The target is an AlpA family transcriptional regulator from Hyphomicrobiales.

Target sequence: MPDSSYNVPTLVSLNEACRMTSMSRSMLNRYRAEGRFPVAVELGDRRVAFVRSEVVEWIQAKISARG

Starting binder sequence: QSLAEFTDAELSAFMALVERAEQVLEASRDRDEPSREERAELKRELESSMDRYDQRIRAARNDPEAERIFRNRRAQALQYLSALDEADEDDQ

Backbone model:
């Protein structure tokens, strides 16, 4: 099978999302509670994670909006 | 009533719950038995919060902005509930 990593979404933890955005956990949680961050996916068995590409897109949207 | 506009007091209460869970998890790393009772109380509050936001998600038909807010809060509550469960298992 060719390298098909593009067909399987990469998931990141809250700590990884904080590192990707350079935001503290407290700041990121406030953005989440305000609906200003991608919604974490539920994986079953009480696990949640973020879709990495959605976090990247969120960052890119912030870059684009700075005008 | 706009579901998004209703939420300032609820946002503050929800953020206080999240901050308290963070503090209890941090204390659990440094302390033992007194934190078990605090973890149990927080788990009940987080479960109640998840139930509330489940109801609001169902009620947010045709309001994607409100639905997004409620789904985010539900996922945050679930995340901290899981962390508290792990802390209880480490306390065995």

All structures and binding effects described here are computed predictions, and none comes from an experiment.

The starting binder serves as the first template. Its Glu22, in helix 1, forms a salt bridge with target Arg25, while its Arg73, in helix 3, rests on target Ala33 and hydrogen-bonds to that residue's backbone. How would you characterise the predicted effect of E22M/R73M on binding?

Strongly unfavourable: predicted binding suffers, and the template stays. The mutant has no reliable docked arrangement. Methionine can supply neither a salt bridge nor a comparable hydrogen bond, so either swap could be responsible.

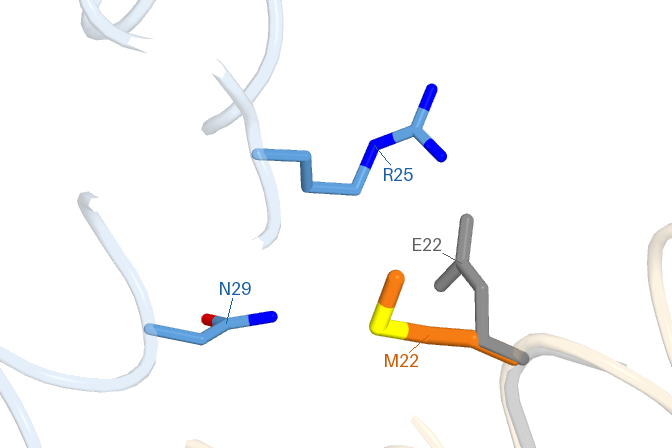
E22M is laid onto the earlier design's pose beside target Arg25 and Asn29, with the old side chain gray, the new one orange and target residues blue. These views use one predicted model apiece and draw its polar contacts as dashes; some don't hold up in repeat predictions, and the text doesn't count them.

In binder helix 3, Gln76 hydrogen-bonds to target Asn29 and Ala33 and lies against Arg32. Leu78 touches target Glu42, Arg46 and Val48, and Asp85 pairs with target Arg46. Is Q76M/L78I/D85E predicted to strengthen or weaken binding?

It is predicted to strengthen it, and this mutant becomes the template. Met76 trades hydrogen bonds for packing against target Asn29, Arg32 and Ala33. Ile78 loses target Val48, while the longer Glu85 keeps the salt bridge and also lies along Arg46. Closer nonpolar packing may explain the gain, though no single swap can be credited.

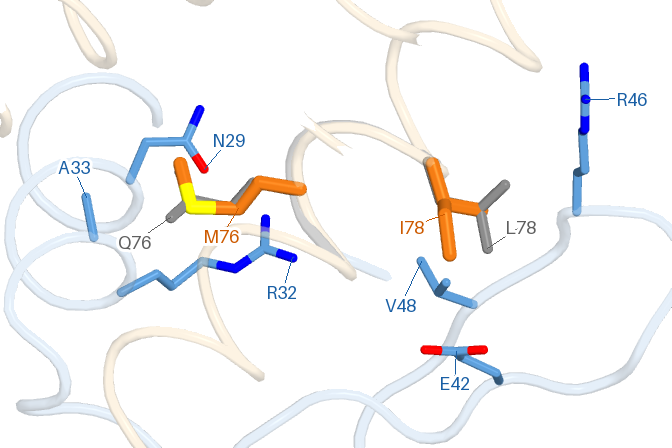
Q76M and L78I are shown with target Asn29, Arg32, Ala33, Glu42, Arg46 and Val48.

Binder Glu19 grazes target Ser26, Arg73 holds target Ala33, and Ala75 sits just within reach of target Arg32, Ala40 and Val48. What verdict describes the predicted binding consequence of E19K/R73E/A75Q?

Decline. It is a large one, with no dependable pose, and the swaps are dropped. Glutamate at 73 reverses the charge and cannot donate a hydrogen bond, while glutamine may be too big for position 75.

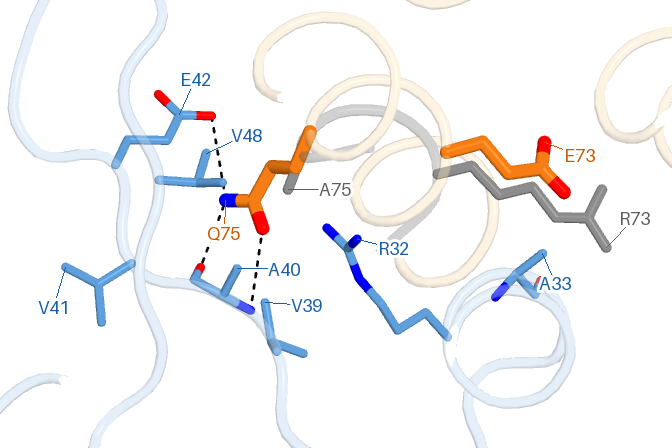
A75Q and R73E are shown near target Arg32, Ala33, Ala40, Glu42 and Val48.

R73Y/A75I puts a ring at the binder's contact with target Ala33 and a branched side chain where Ala75 lightly meets the target. How is binding expected to respond?

Very unfavourably: predicted binding falls far below the template's. Tyr73 keeps the Ala33 contacts, and Ile75 packs against target Ala40, Glu42 and Val48. However, binder Phe14, Arg68 and Arg71 lose contacts, and binder Arg29 approaches the like-charged target Arg25. The added bulk may shift the binder, costing more than the local packing gains.

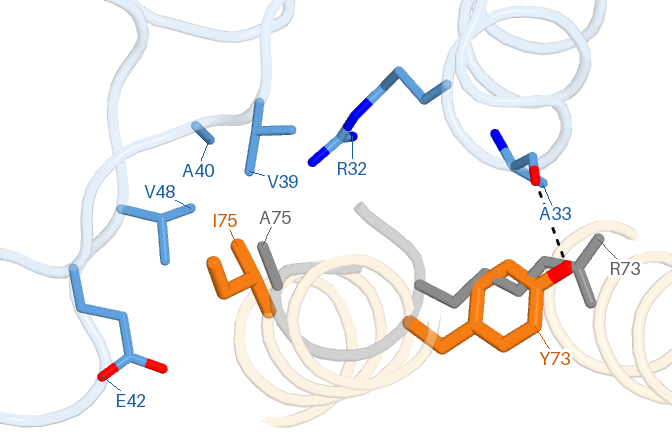
A75I and R73Y are shown with target Arg32, Ala33, Val39, Ala40, Glu42 and Val48.

Met15, in binder helix 1, covers target Asn29, Arg30 and Ala33. Ile69, in helix 3, only brushes target Ala33, Glu34 and Gly35. Is M15Q/I69N predicted to strengthen or weaken binding?

It is predicted to weaken it greatly, so the template stands. Gln15 retains only Ala33, Asn69 remains marginal, and binder Leu11 slips off target Glu34. A new hydrogen bond from binder Glu19 to target Ser26 does not compensate. Both swaps make a nonpolar side chain polar, which probably loosens the packing against this target helix.

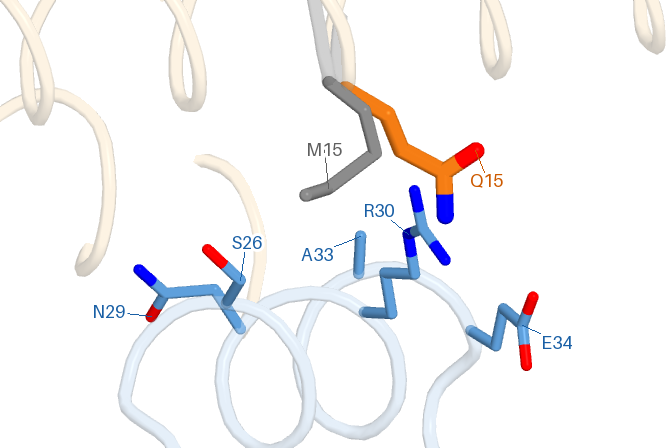
M15Q is shown with target Ser26, Asn29, Arg30, Ala33 and Glu34.

Binder Val18 skims target Asn29, Ala75 makes only light contact, and Ile78 leans on target Glu42 and Arg46. What is the modelled binding consequence of V18L/A75V/I78H?

Decline. The drop is steep and the mutant is set aside. Leu18 finds no lasting contact. Val75 packs against target Glu42 and His78 hydrogen-bonds to it, but binder Arg74 loses its salt bridge to that same residue. Crowding around Glu42 is a plausible cause.

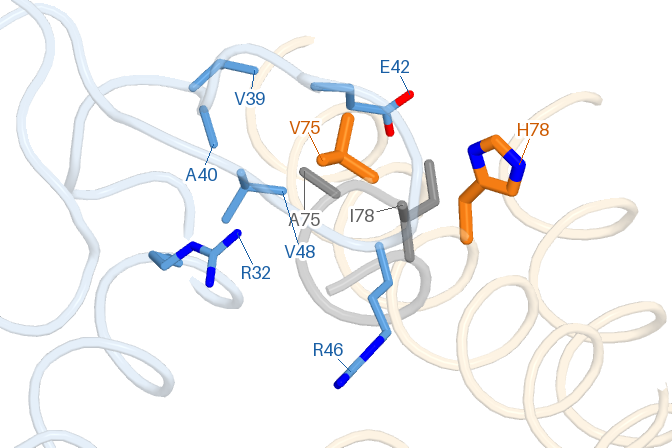
A75V and I78H are shown near target Arg32, Ala40, Glu42, Arg46 and Val48.

Binder Arg68 hydrogen-bonds to the target loop backbone at Gly35 and Phe37. Met76 covers target Asn29, Arg32 and Ala33, and Ser82 bonds to the backbone of target Arg46. How would you characterise the predicted effect of R68M/M76N/S82L?

Strongly unfavourable: the model cannot place the mutant with confidence, and the template is kept. Asparagine may be too short and polar to replace Met76, and leucine may crowd target Arg46. The contribution of each swap, R68M included, is unresolved.

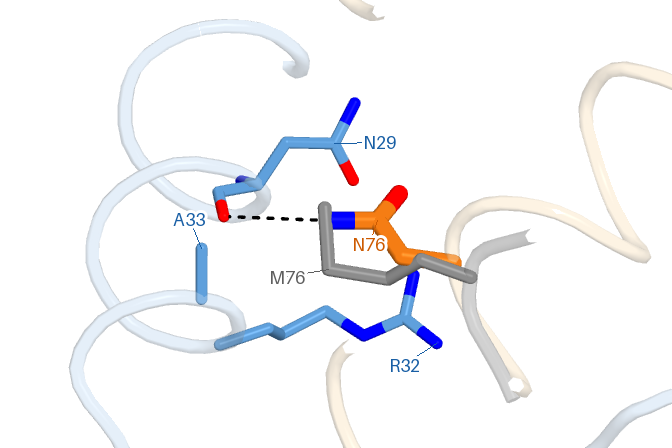
M76N is shown with target Asn29, Arg32 and Ala33.

Binder Glu19 has only a glancing contact with target Ser26, and Arg71 lies against target Val39. Is E19R/R71H predicted to strengthen or weaken binding?

Neither; predicted binding stays about the same, and the template is unchanged. Arg19 makes no steady contact, and His71 still covers Val39. Position 19 appears peripheral, and packing at 71 does not seem to require arginine.

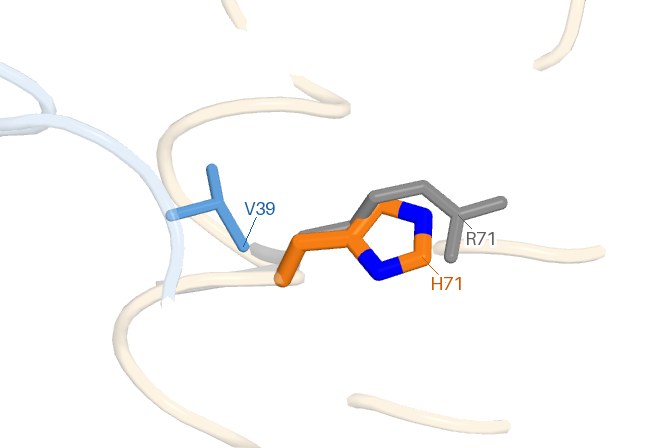
R71H is shown with target Val39.

Binder Asn72 fits against target Arg32 and Val39 and hydrogen-bonds to the backbone of Phe37. Leu81 touches target Arg46. Which word sums up the predicted binding consequence of N72T/L81M?

Decline. The loss is plain, and neither swap is kept. Thr72 holds only Arg32, Met81 leaves Arg46, and binder Arg68 and Arg71 also lose contacts with the target loop. Asparagine's amide may have the reach and shape to secure that loop, although L81M could share the blame.

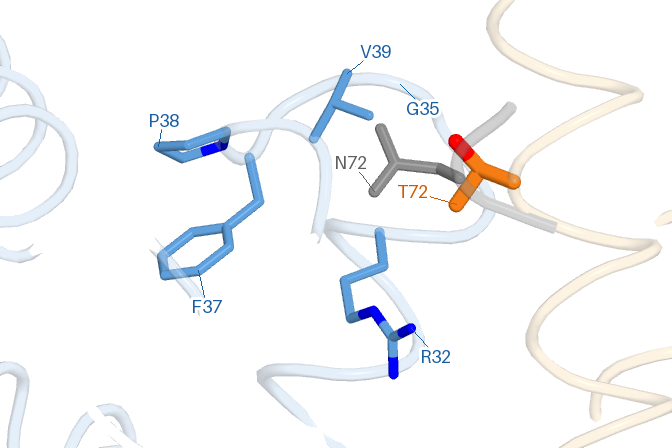
N72T is shown with target Arg32, Gly35, Phe37, Pro38 and Val39.

Binder Arg68 bonds to the backbone of target Gly35 and Phe37, while Gln79 bonds to target Arg32 and touches Val48. What effect is R68D/Q79N expected to have on binding?

A neutral one: predicted binding is essentially unaltered, and the template remains. Asp68 gives up its hydrogen bonds and merely grazes target Val39, while Asn79 preserves both of glutamine's contacts. Binder Glu47 gains a salt bridge to target Arg46. The Arg68 bonds look dispensable, unless such gains mask their loss.

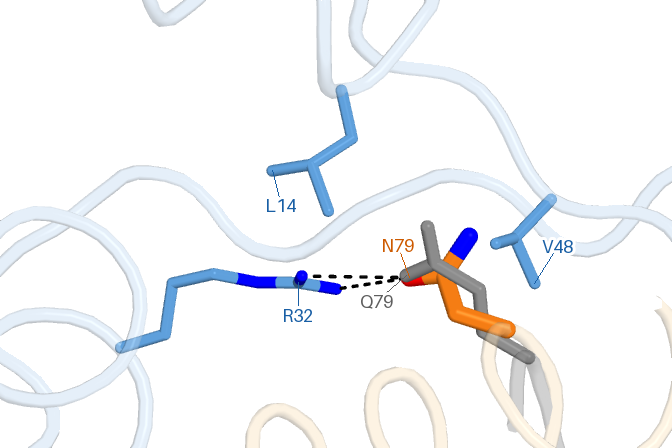
Q79N is shown with target Leu14, Arg32 and Val48.

Along binder helix 3, Arg71 touches target Val39, Arg73 holds target Ala33, and Arg74 forms a salt bridge with target Glu42. Is R71K/R73L/R74I predicted to strengthen or weaken binding?

It is predicted to weaken it severely, leaving no trustworthy pose, and the mutant is discarded. Lysine is a mild change, so suspicion falls on Leu73 and Ile74, whose side chains cannot form hydrogen bonds or salt bridges.

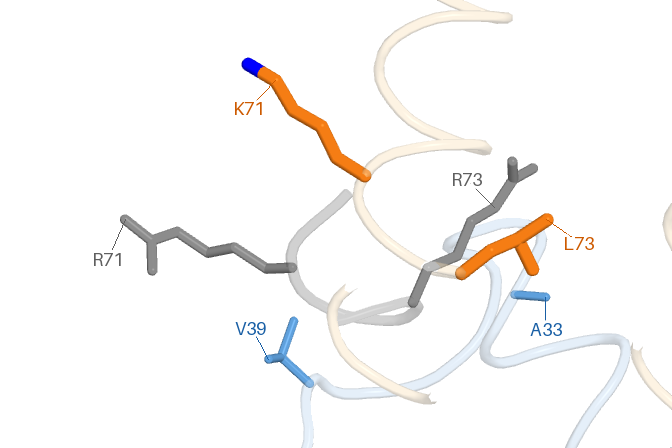
R73L and R71K are shown with target Ala33 and Val39.

Binder Leu11 rests on target Arg30, Ala33 and Glu34. Arg68 bonds to the target loop, and Glu85 pairs with target Arg46. What change in binding is predicted for L11Y/R68Y/E85L?

None. The mutant roughly matches the template, which stays. Tyr11 packs against target Ala33 and hydrogen-bonds to Glu34. Tyr68 covers target Gly35 and Val39 and bonds to the Phe37 backbone, while Leu85 hardly reaches Arg46. Either the lost salt bridge matters little or the tyrosines offset it.

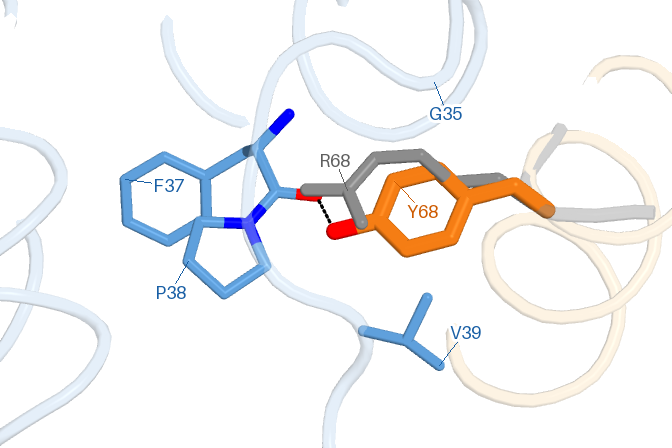
R68Y is shown with target Gly35, Phe37, Pro38 and Val39.

R71A/R73F/R74Y replaces the binder arginines that meet target Val39, Ala33 and Glu42, respectively. How would you characterise its predicted effect on binding?

Strongly unfavourable: no convincing complex emerges, and the template is retained. Alanine probably falls short of Val39, phenylalanine has no side-chain donor for Ala33, and tyrosine offers Glu42 no positive charge. Any of these could contribute.

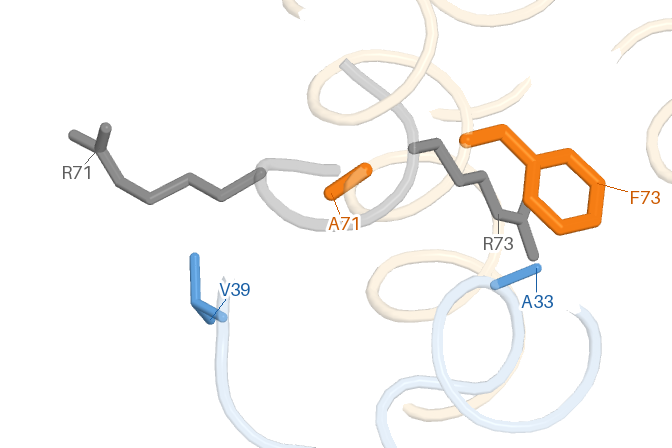
R73F and R71A are shown with target Ala33 and Val39.

Gln1, at the binder's amino terminus, has no steady target contact. Ser82, in helix 3, touches target Arg46 and hydrogen-bonds to its backbone. Is Q1N/S82G predicted to strengthen or weaken binding?

It is predicted to strengthen it, and the mutant becomes the template. Asn1 also stays clear of the target, and Gly82 only brushes Arg46, so the contacts do not explain the gain. Removing the side chain might give Arg46 room, which would fit the poor showing of the mutant carrying Leu82, but neither swap is tested alone.

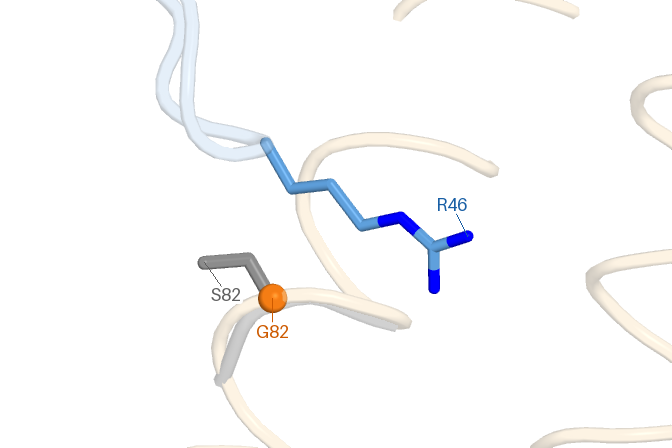
S82G is shown with target Arg46.

Binder Asn72 touches target Arg32 and Val39 and bonds to the Phe37 backbone, while neighbouring Arg73 holds target Ala33. What verdict describes the computed binding consequence of N72L/R73Q?

Decline. It is large, and the swaps are dropped. Leu72 keeps only Val39. Gln73 preserves the Ala33 contacts, yet binder Leu11, Phe14 and Met15 all lose that residue, suggesting that helix 1 shifts. As with Tyr73, keeping the hydrogen bond at 73 is not enough to protect the mutant.

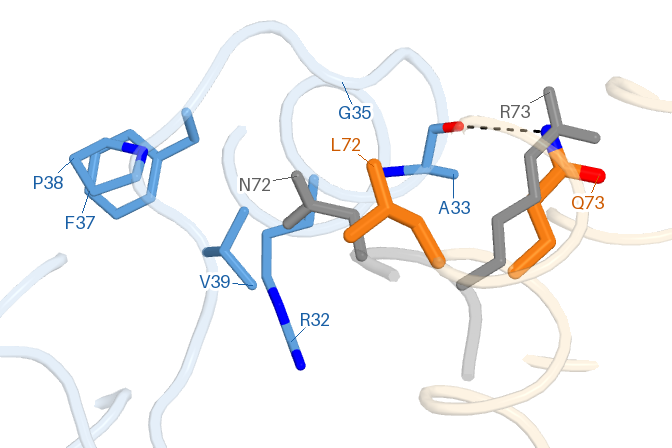
N72L and R73Q are shown near target Arg32, Ala33, Gly35, Phe37 and Val39.

Binder Leu11 lies on target Ala33 and Glu34, Arg68 bonds to target Gly35 and Phe37, and Arg71 touches target Val39. How is L11F/R68L/R71K expected to affect binding?

Neutrally: predicted binding is about level with the template, which is kept. Phe11 adds target Arg30 to its contacts, Leu68 packs against Gly35 without hydrogen bonds, and Lys71 stays on Val39. These positions appear to accept varied side chains that maintain some packing.

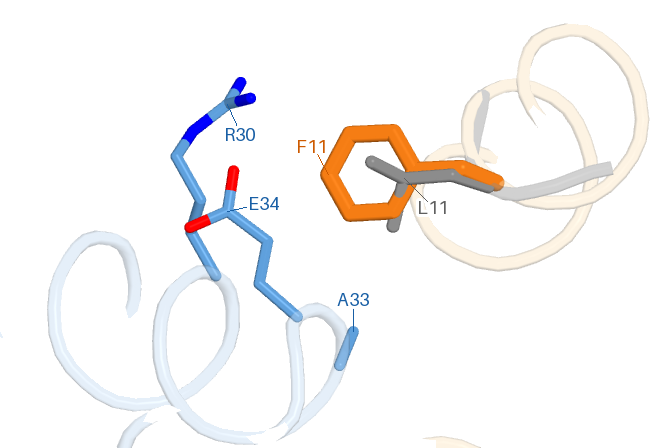
L11F is shown with target Arg30, Ala33 and Glu34.

Ala4, early in binder helix 1, makes no lasting target contact, whereas Arg68 bonds to the target's Gly35 and Phe37. Is A4Y/R68L predicted to strengthen or weaken binding?

Neither; predicted binding barely moves, and the template stays. Tyr4 remains off the interface, Leu68 rests on target Gly35, and binder Ile69 gains target Glu34. With its partner swap so remote, this is good evidence that the Arg68 hydrogen bonds are optional.

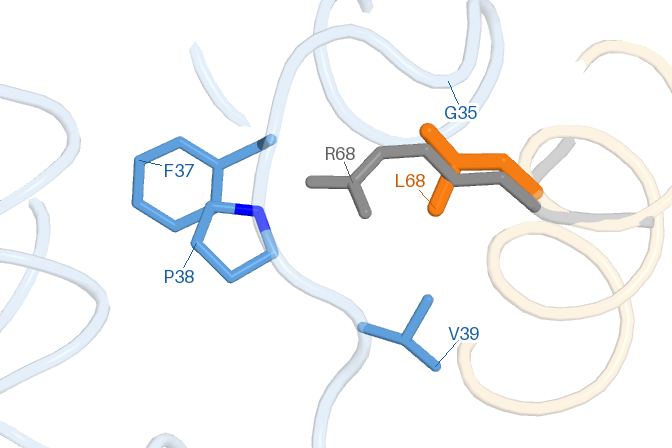
R68L is shown with target Gly35, Phe37, Pro38 and Val39.

Binder Met15 spans target Asn29, Arg30 and Ala33, and Arg68 meets the backbone of target Gly35 and Phe37. What change in binding is predicted for M15L/R68H?

None. The result is close to the template's, and the swaps are not adopted. Leu15 loses Asn29 but keeps Arg30 and Ala33, while His68 preserves the backbone bonds and adds target Val39. Set beside Gln15, leucine suggests that nonpolar character is what matters at 15.

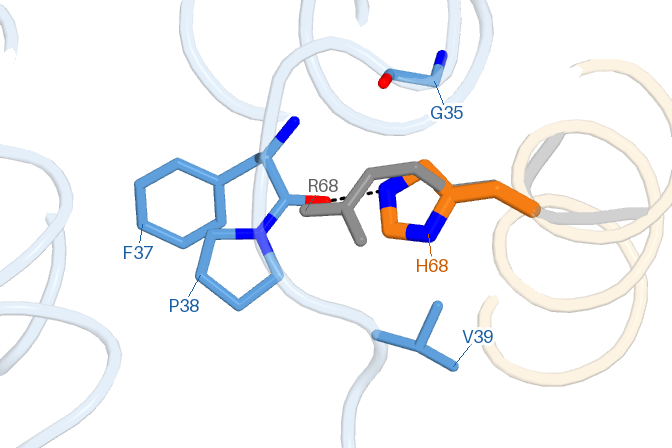
R68H is shown with target Gly35, Phe37, Pro38 and Val39.

The best design overall carries Q1N/Q76M/L78I/S82G/D85E. It is predicted to bind far better than the starting binder, with a confidently modelled interface.

Final binder sequence: NSLAEFTDAELSAFMALVERAEQVLEASRDRDEPSREERAELKRELESSMDRYDQRIRAARNDPEAERIFRNRRAMAIQYLGALEEADEDDQ

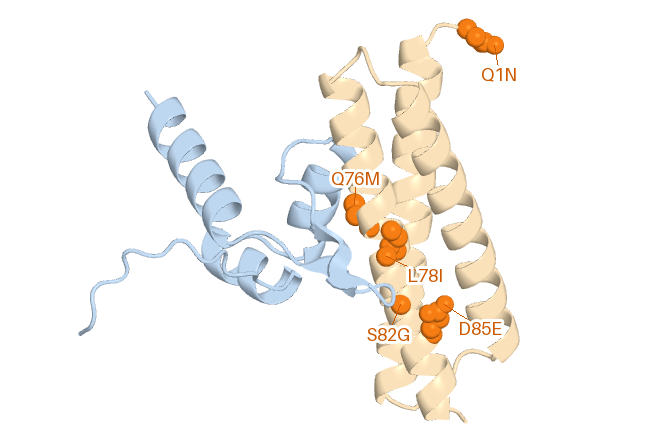
The final complex is shown with the target pale blue, the binder pale orange and the side chains that differ from the start as orange spheres.

What, then, does this target want from a binder? The predictions favor nonpolar cover over the target helix around Ala33, supplied by binder Leu11 or an aromatic replacement, Phe14, methionine or leucine at 15, and Met76. They also favor keeping the binder's polar anchors: Asn72 to the target's Phe37 backbone, Arg73 to Ala33, Arg74 to Glu42, an amide at 79 to Arg32, and probably Glu22 to Arg25. Every mutant that replaces Arg73 fares far worse, although each carries other swaps too.

Around target Arg46, the favored binder combination is Ile78, Leu81, Gly82 and Glu85, though the salt bridge from 85 may be expendable. Binder positions 68 and 71 allow considerable variety, and 4 and 19 seem to matter little. The predictions argue against enlarging Ala75, adding bulk at 82, making 15 polar, shortening 76 to asparagine, or replacing Asn72 and Arg74. Because the swaps come in groups, these are likely preferences, and a new local contact is worth little if the rest of the interface shifts to accommodate it.